The target is a dehydrogenase from Natronococcus.

Target sequence: MTVIARFEVIPVRDGSLSDDIAQAIEALDEFDVSYELTATDTVIEADDVDEVFDAVQAAHSTVESDRIVTSLEIDDYQSREQGADDRVESVASVLGREPKRDR

Starting antibody Fv, numbered sequentially along each chain: VH: QVQLVQSGAEVKKPGSSVKVSCKASGGIFSNSVISWVRQAPGQGLEWMGGIGVSLGIANYAQKFQGRVTITADESTSTAYMELSSLRSEDTAVYYCARNDLLESPLDKALDVWGQGTLVTVSS VL: AIRMTQSPSSVSASVGDRVTITCRASQGISNRLAWYQQKPGRAPKLLISTAYLLQSGVPSRFSGGGSGRGFTLTISSLQLEDFATYYCQQSYSPPWTFGQGTKVEIK

The predicted pose of the binder on its target:
Amino acid sequence: MTVIARFEVIPVRDGSLSDDIAQAIEALDEFDVSYELTATDTVIEADDVDEVFDAVQAAHSTVESDRIVTSLEIDDYQSREQGADDRVESVASVLGREPKRDR
Amino acid sequence: QVQLVQSGAEVKKPGSSVKVSCKASGGIFSNSVISWVRQAPGQGLEWMGGIGVSLGIANYAQKFQGRVTITADESTSTAYMELSSLRSEDTAVYYCARNDLLESPLDKALDVWGQGTLVTVSS
Amino acid sequence: AIRMTQSPSSVSASVGDRVTITCRASQGISNRLAWYQQKPGRAPKLLISTAYLLQSGVPSRFSGGGSGRGFTLTISSLQLEDFATYYCQQSYSPPWTFGQGTKVEIK
């Protein structure tokens, strides 16, 4: 079963945020998830919701700021086969490429 | 209070390019997603593309892919939309509009709009 | 891309009438839908986000509803200043497409 999540992490401060956010997103590479950046958030796909929570926790923890706002939405439709019903888009289906995979 | 102020109206010939600016004030620009939305005379709103300012990641509508480039300059709090290979059907008012990622996490509604920039493409 | 279809395309109404506008998405979009009001010569104004959440300063006669694929905007008692064009927009997945608009005209 595929879990789809949307996540964003925002250090609350003045100045450029891009290095902090990029490092947080790179932390996802350590987990059995695939992901894609959009203009607004990061879309995550995983077989196991525990991987999503662990990955997002790791990403949040990389950010060094007095205040951090992290948002996570999880679509875990456990009784539905993805691709056979109403749509939950996979990261790969939007762009026609392979998501990053654990081996 | 956040404002978006756009560059002035332009008259262009077919085949040329136009670059419209959108200057933000009164907020943290880095938390913004800036969208560009156009409206041809008598027509509806058409989303062209948008950019997340912090990472510089842009998404474009398929119709405009290859002709539009959206950029942001954090140092000047300004976003830009450049549309190339202009045609008469590109005559429209072009709006920039903002979503603030902190105020509405995971909700990408456009809460602040620029005044619009009329681009006229005439042969 | 997710297609957004509004109905009706236009409506003629009188002050005090109840007006309902619908917006349908080509796939499920959760509650990620916004409503905008646009008057001639003006930029659009956000009225409602997340299908139901009224923006600050928007009169309580406006309400939103629905989730998944079907959404409504209701004006419970139409006022003179409400004659305008209304647009829905999905905010679920890029490209963040608009509906084609609904013009509310004085009868």
């Amino acid at each position: 079963m595929t879990v789809i999540a949307r996540f964003e992490v925002i250090p609350v401060r003045d100045g450029s945020l891009s290095d902090d956010i990029a490092q947080a997103i790179e932390a996802l590479d350590e987990f059995d998830v695939s992901y894609e950046l959009t203009a607004t958030d990061t879309v995550i796909e995983a077989d196991d919701v525990d991987e999503v929570f662990d990955a997002v926790q790791a990403a949040h923890s990389t950010v060094e700021s007095d205040r951090i706002v992290t948002s996570l939405e999880i679509d875990d439709y456990q009784s539905r086969e993805q691709g056979a019903d109403d749509r939950v888009e996979s990261v790969a289906s939007v762009l026609g490429r392979e998501p990053k995979r654990d081996r | 209070q956040v404002q978006l102020v756009q560059s002035g109206a332009e008259v262009k010939k077919p085949g040329s390019s136009v670059k419209v600016s959108c200057k933000a004030s009164g907020g943290i620009f880095s938390n913004s997603v800036i969208s560009w939305v156009r409206q041809a005379p008598g027509q509806g709103l058409e989303w062209m593309g948008g950019i997340g300012v912090s990472l510089g990641i842009a998404n474009y509508a398929q119709k405009f892919q290859g002709r539009v480039t959206i950029t942001a300059d954090e140092s000047t709090s300004t976003a830009y939309m450049e549309l190339s290979s202009l045609r008469s059907e590109d005559t429209a008012v072009y709006y920039c509009a903002r979503n603030d990622l902190l105020e509405s996490p995971l909700d990408k509604a456009l809460d602040v709009w620029g005044q619009g920039t009329l681009v006229t493409v005439s042969s | 891309a997710i297609r957004m279809t509004q109905s009706p395309s236009s409506v003629s109404a009188s002050v005090g009438d109840r007006v309902t506008i619908t917006c349908r998405a080509s796939q499920g979009i959760s509650n990620r839908l916004a409503w905008y009001q646009q008057k001639p010569g003006r930029a659009p104004k956000l009225l409602i986000s997340t299908a139901y959440l009224l923006q600050s300063g928007v009169p309580s006669r406006f309400s939103g509803g629905g989730s998944g694929r079907g959404f409504t905007l209701t004006i419970s008692s139409l006022q003179l200043e409400d004659f305008a064009t209304y647009y829905c927009q999905q905010s679920y997945s890029p490209p963040w497409t608009f509906g084609q608009g609904t013009k509310v005209e004085i009868k």

Nothing here is measured in a lab: both the structures and the outcomes are computed predictions.

The first mutant combines heavy-chain Ser30Arg with light-chain Gly28Ser and Tyr92Lys. Relative to the starting design, these edits weaken the predicted association. Originally, Ser30 rests against target Leu17 and the Tyr92 backbone hydrogen-bonds to target Arg6. Lysine could be repelled by that arginine, but the mutant cannot be placed reliably, so this is a guess.

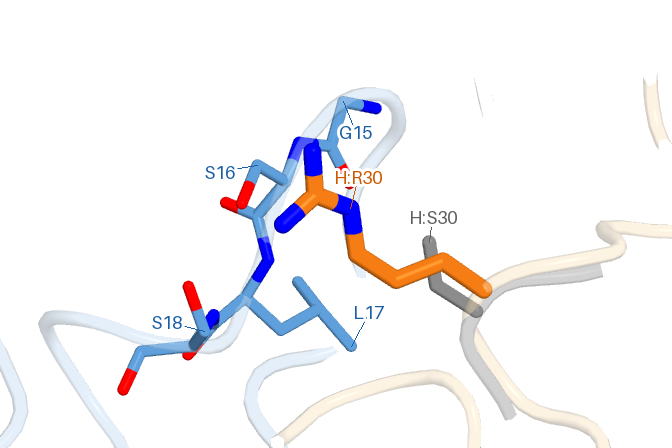
Heavy-chain Ser30Arg overlaid on the earlier pose near target Gly15 to Ser18, with the old side chain gray, the new one orange and the target blue. These views use one predicted model apiece and draw its polar contacts as dashes; some don't hold up in repeat predictions, and the text doesn't count them.

Owing to heavy-chain Asn31Ser and Leu55Phe plus light-chain Ser30Trp, the modelled complex weakens. In the starting design, CDR-H2 Leu55 sits against Ser18, Ile21 and Ala22 on a target helix, while the other two positions only graze the target. A ring may fit that helix poorly, though no dependable pose emerges.

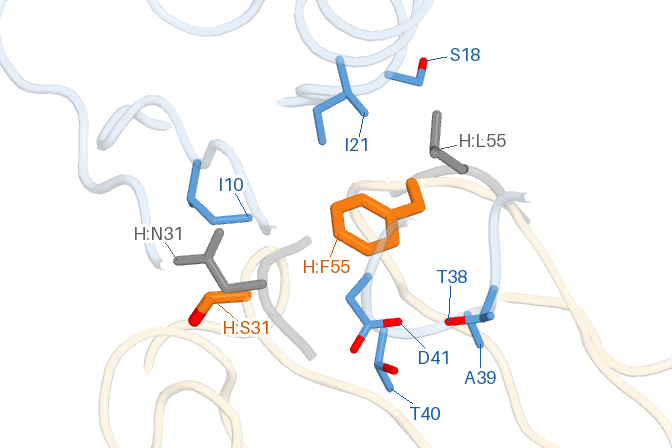
Heavy-chain Leu55Phe and Asn31Ser near target Ile10, Ser18, Ile21 and Ala39.

Given heavy-chain Ser30Glu, Ile51Pro and Leu101Phe with light-chain Gly28Trp, expected binding is diminished. The original Ser30 and Leu101 contact target Leu17 and Thr40, respectively. The new placement is uncertain, and proline may distort the strand entering CDR-H2.

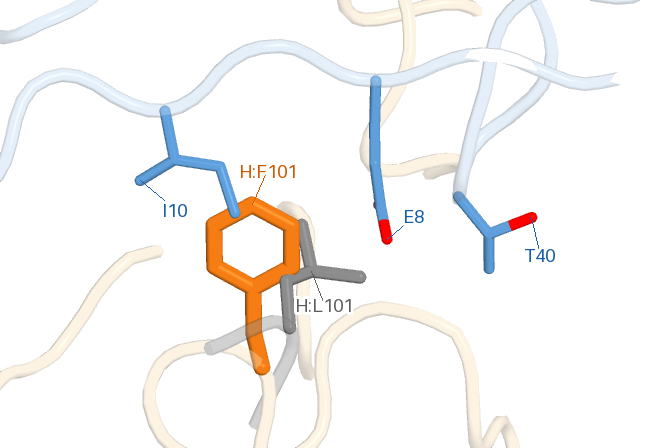
Heavy-chain Leu101Phe overlaid on the earlier pose near target Glu8, Ile10 and Thr40.

Relative to the running best, still the starting design, heavy-chain Gly52Ala and Leu55Pro with light-chain Pro94Ala greatly weaken the predicted association. Gly52 lies beside target Ala39, perhaps with little room to grow, and proline removes the leucine that meets the target helix. Without a reliable pose, neither explanation can be checked.

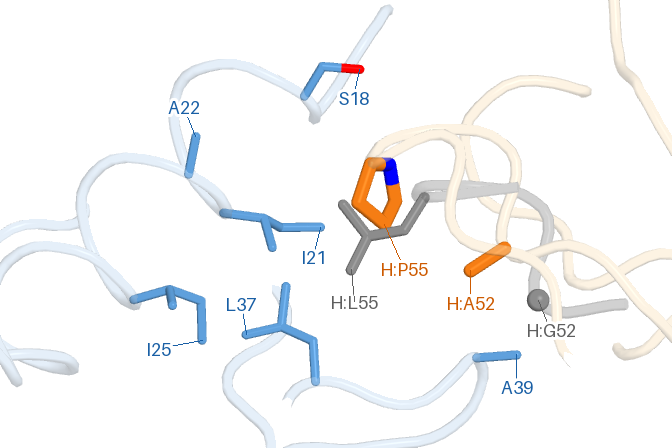
Heavy-chain Leu55Pro and Gly52Ala near target Ile21, Ala22, Leu37 and Ala39.

Owing to heavy-chain Ser54Glu and Leu101Tyr, the modelled complex weakens. Ser54 originally brushes target Ser18 and Ile21, and Leu101 meets target Thr40. Both replacements are larger, and glutamate brings charge toward a hydrophobic residue, but the pose is too uncertain to assign a cause.

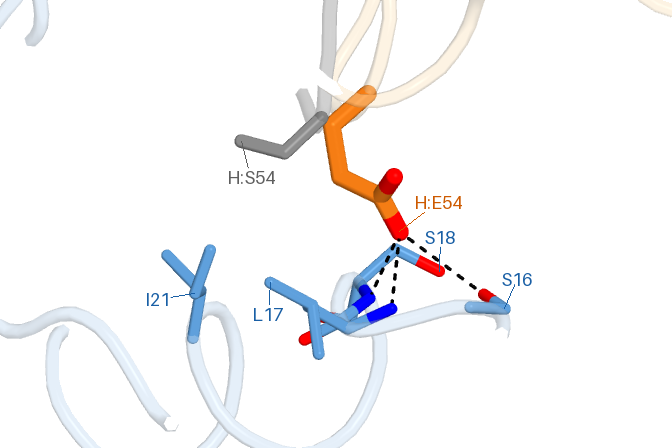
Heavy-chain Ser54Glu near target Ser16, Leu17, Ser18 and Ile21.

Given heavy-chain Leu101Ile with light-chain Ser30Thr and Pro94Leu, expected binding is improved, and this becomes the running best. Residue 101 in CDR-H3 moves from target Thr40 to Leu17, a natural hydrophobic partner. In CDR-L3, Leu94 lightly reaches target Thr38 to Thr40 and Ser93 to Gly96, where proline had no steady contact, and light-chain Ser93 gains a hydrogen bond to the target Val94 backbone. Thr30 makes no lasting contact. The wider footprint may help, though no edit is tested alone.

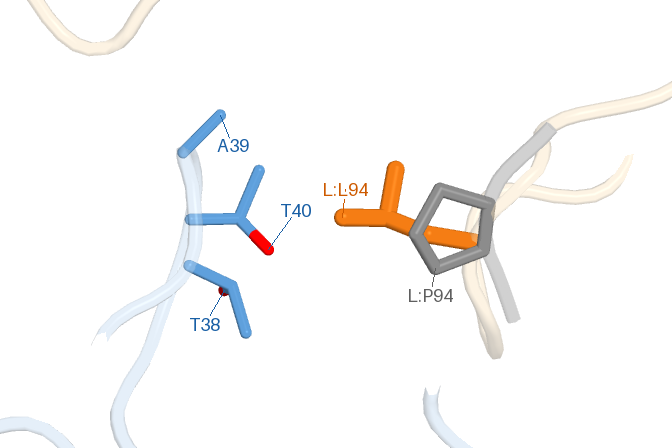
Light-chain Pro94Leu near target Thr38, Ala39 and Thr40.

Relative to the running best, heavy-chain Gly50Phe, Gly52Asn and Asn59Ile greatly weaken the predicted association. Phe50 presses against target Ala39 and Thr40, and Asn52 hydrogen-bonds to the Ala39 backbone, but Ile59 cannot keep the bond Asn59 made to that backbone. The pose shifts, suggesting that filling both glycine positions crowds this target loop.

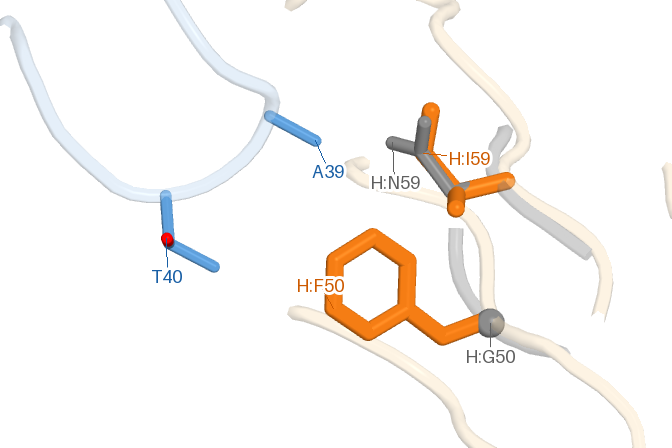
Heavy-chain Asn59Ile and Gly50Phe near target Ala39 and Thr40, with the old binder overlaid on the new pose.

Owing to heavy-chain Ser54Ala and Ile57Val plus light-chain Asn31Asp and Tyr52Ser, the modelled complex strengthens, and all four carry forward. Ala54 stays against target Ser18, though without the earlier backbone hydrogen bond, and Val57 still meets target Leu37 and Thr38. Heavy-chain Leu55 now reaches target Leu37 too, so the trimmed loop may seat better. Neither light-chain position touches the target steadily, but a close like-charge approach between light-chain Arg32 and target Arg6 disappears.

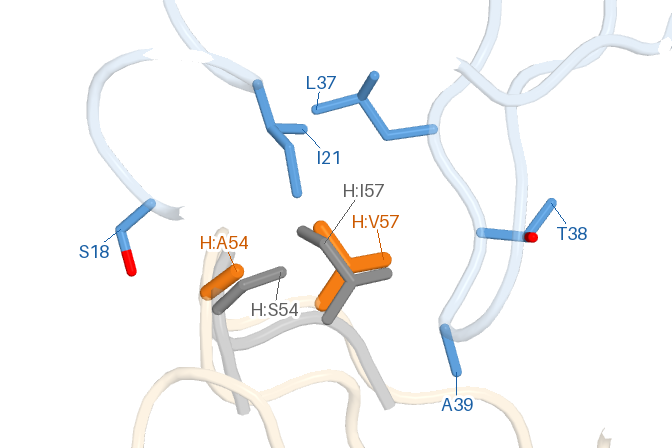
Heavy-chain Ile57Val and Ser54Ala near target Ser18, Ile21, Leu37 and Thr38.

Given heavy-chain Ser30Ala, Leu55Phe and Leu106Arg with light-chain Pro95Leu, expected binding is sharply diminished. Ala30 loses the hydrogen bond to target Ser16. Arg106 trades packing against target Ile10, Val69 and Ser71 for a salt bridge with Glu73. Phe55 leaves target Ala22 and reaches toward Ile10 and Thr40 as the pose shifts. The new contacts apparently do not make up for the original fit.

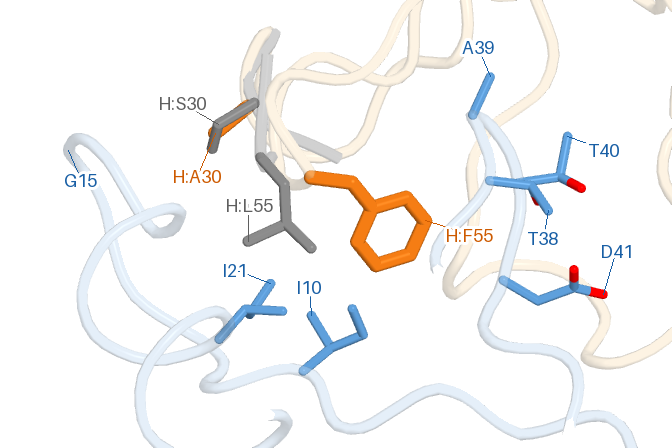
Heavy-chain Leu55Phe and Ser30Ala near target Ile10, Gly15, Ile21 and Thr40, with the old binder overlaid on the new pose.

Relative to the running best, heavy-chain Ile51Val and Leu106Ile weaken the predicted association. Position 51 grazes target Ala39 either way, but Ile106 loses leucine's hold on the target strand residues Ile10, Val69 and Ser71. Hydrophobicity hardly changes, so side-chain shape is the likelier issue.

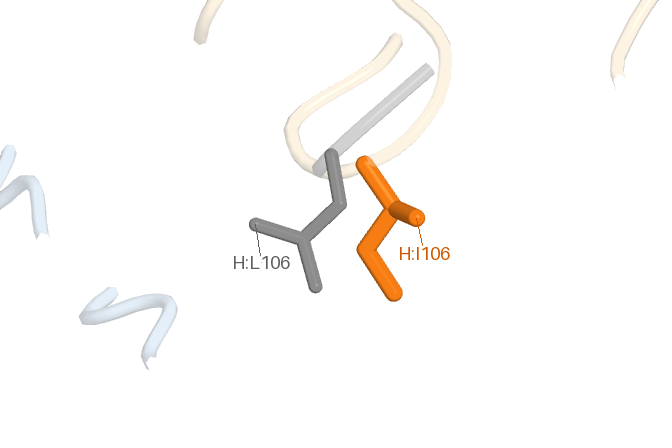
Heavy-chain Leu106Ile, with the old binder overlaid on the new pose and no target residue close enough to draw.

Owing to heavy-chain Ser30Lys, Gly50Arg and Gly52Asp plus light-chain Tyr92Ser, the modelled complex weakens greatly. In the running best, Ser30 hydrogen-bonds to target Ser16, Tyr92 bonds to target Arg6 and Glu73, and both glycines border target Ala39. No convincing pose forms, and burying charges beside that alanine is a plausible reason.

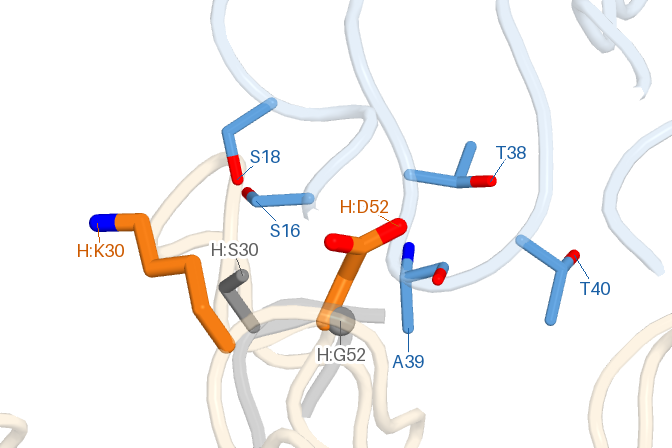
Heavy-chain Ser30Lys and Gly52Asp overlaid on the earlier pose near target Ser16, Ser18 and Ala39.

Given heavy-chain Ile28Leu and Lys108Gln with light-chain Ser93Tyr and Leu94Ile, expected binding is sharply diminished. Leu28 keeps the contacts with target Gly15 and Ser16, but neutral Gln108 gives up the salt bridge to target Glu8. Tyr93 exchanges a hydrogen bond to target Val94 for packing, and Ile94 bonds to that stretch of backbone differently. Light-chain Arg32 also approaches target Arg6 again, so poorer electrostatics may contribute.

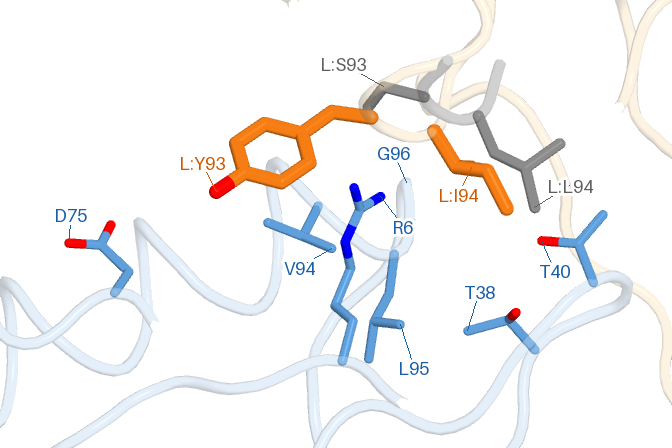
Light-chain Leu94Ile and Ser93Tyr near target Arg6, Thr40, Val94 and Leu95.

Relative to the running best, heavy-chain Asn31Gly and light-chain Tyr92Ser strengthen the predicted association, and both are kept. Each removes hydrogen bonds: Asn31's to the backbone of target Gly15 and Leu17, and Tyr92's to target Arg6 and Glu73. CDR-H1 rearranges, with heavy-chain Ile28 packing against target Leu17 and heavy-chain Ser30 bonding to its backbone. Glycine may let the loop settle more closely, although the two edits cannot be separated.

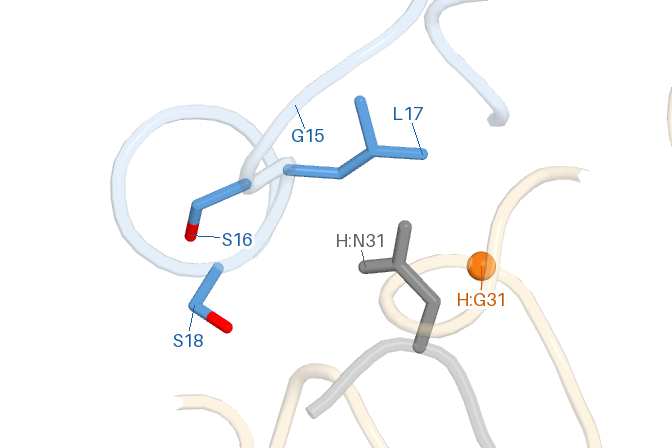
Heavy-chain Asn31Gly near target Gly15, Ser16, Leu17 and Ser18.

Owing to heavy-chain Gly31Asn, Gly52Leu, Ile101Leu and Leu102Ile, the modelled complex weakens. Asn31 regains its hydrogen bonds, and Leu101 and Ile102 both meet target Leu17. However, Leu52 loses glycine's backbone-to-backbone bond with target Ala39, the pose shifts, and the contacts that heavy-chain Ile28 and Ser30 had just gained vanish. Loop seating seems to matter more than the added packing.

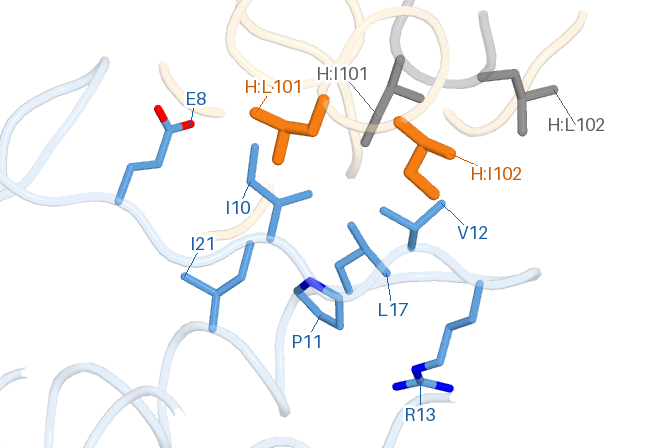
Heavy-chain Leu102Ile and Ile101Leu near target Ile10, Val12 and Leu17, with the old binder overlaid on the new pose.

Given heavy-chain Val33Asp and light-chain Arg32Trp, expected binding is sharply diminished. Asp33 still lies against target Thr40, but puts a charge where valine offered a nonpolar surface. Trp32 loses the salt bridge to target Glu73 and finds no steady replacement. Either could be costly.

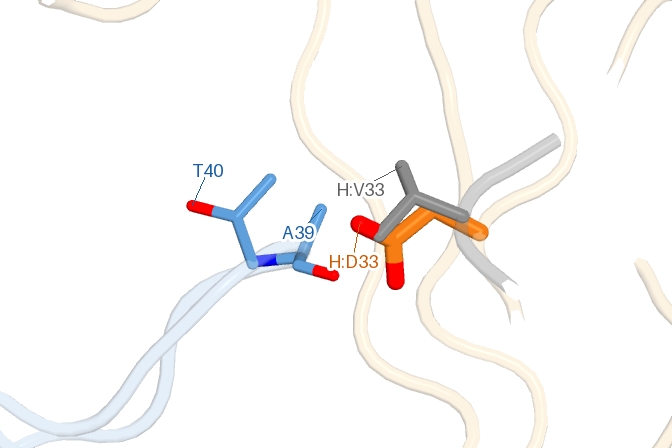
Heavy-chain Val33Asp near target Ala39 and Thr40.

Relative to the running best, heavy-chain Ala54Tyr, Leu55Asp, Asn59Gln and Pro105Ile greatly weaken the predicted association. All four replace interface residues: Ala54 and Leu55 against the target helix, Asn59 bonded to target Ala39, and Pro105 against target Ile10 and Val69. The resulting pose is unreliable, though aspartate looks ill suited to the hydrophobic patch that Leu55 covers.

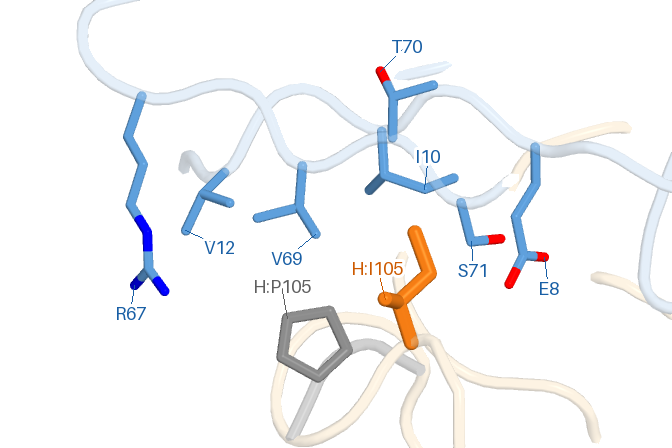
Heavy-chain Pro105Ile near target Ile10, Val12, Val69 and Ser71.

Owing to heavy-chain Gly31Asp and Leu55Met, the modelled complex weakens. Met55 touches target Ile21, Ala22 and Leu37 just as leucine does, and Asp31 lies closer against target Leu17 than glycine. The contacts do not explain the drop, although charge beside leucine or methionine's flexibility might.

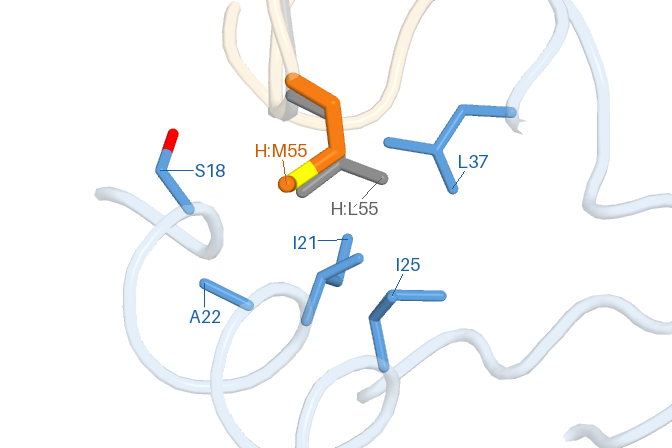
Heavy-chain Leu55Met near target Ile21, Ala22, Ile25 and Leu37.

Given heavy-chain Ser30Phe and Pro105Tyr with light-chain Gly28Glu and Leu94Ile, expected binding is sharply diminished. Phe30 lies along target Gly15 to Leu17 but loses serine's hydrogen bonds to Leu17 and Ser18. Tyr105 keeps target Val69 and loses Ile10, Ile94 only grazes target Thr40, and Glu28 makes no steady contact. The lost hydrogen bonds and looser packing probably both contribute.

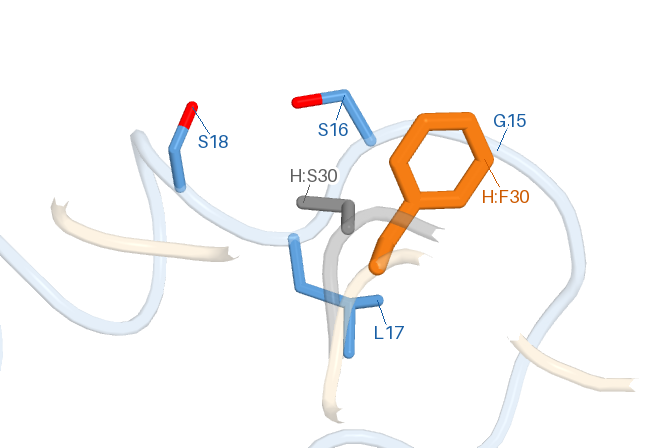
Heavy-chain Ser30Phe near target Gly15, Ser16, Leu17 and Ser18.

The overall best carries heavy-chain Asn31Gly, Ser54Ala, Ile57Val and Leu101Ile with light-chain Ser30Thr, Asn31Asp, Tyr52Ser, Tyr92Ser and Pro94Leu. Its predicted binding is far better than the start's, and its interface is modelled with confidence.

Final sequences: VH: QVQLVQSGAEVKKPGSSVKVSCKASGGIFSGSVISWVRQAPGQGLEWMGGIGVALGVANYAQKFQGRVTITADESTSTAYMELSSLRSEDTAVYYCARNDILESPLDKALDVWGQGTLVTVSS VL: AIRMTQSPSSVSASVGDRVTITCRASQGITDRLAWYQQKPGRAPKLLISTASLLQSGVPSRFSGGGSGRGFTLTISSLQLEDFATYYCQQSSSLPWTFGQGTKVEIK

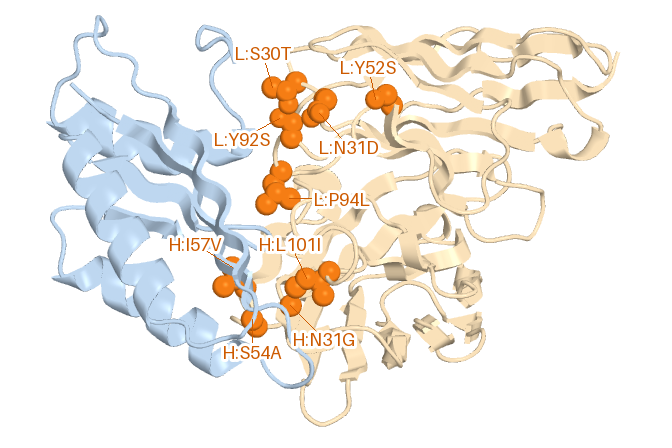
The whole final complex, with the target pale blue, the binder pale orange and the changed side chains as orange spheres.

For this target, the predictions favor compact loops that fit closely, bearing in mind that every mutant changes several residues at once. On the heavy chain, they favor small, polar Ser30 hydrogen-bonding to target Leu17 and Ser18, with Ile28 packing alongside and glycine at 31. The hydrophobic patch of target Ile21, Ala22 and Leu37 suits heavy-chain Ala54, Leu55 and Val57. Target Ala39 offers backbone hydrogen bonds to heavy-chain Gly52 and Asn59, while target Thr40 takes nonpolar contacts from heavy-chain Val33 and light-chain Leu94 and Trp96.

On the target's strands, the favored arrangement is heavy-chain Pro105 and Leu106 covering Ile10, Val69 and Ser71, with positive partners for the acids: heavy-chain Lys108 for Glu8 and light-chain Arg32 for Glu73. The predictions argue against bulk or charge at heavy-chain 30, 50, 52 and 54, against replacing heavy-chain Leu55 or Leu106 even conservatively, and against giving up either salt bridge.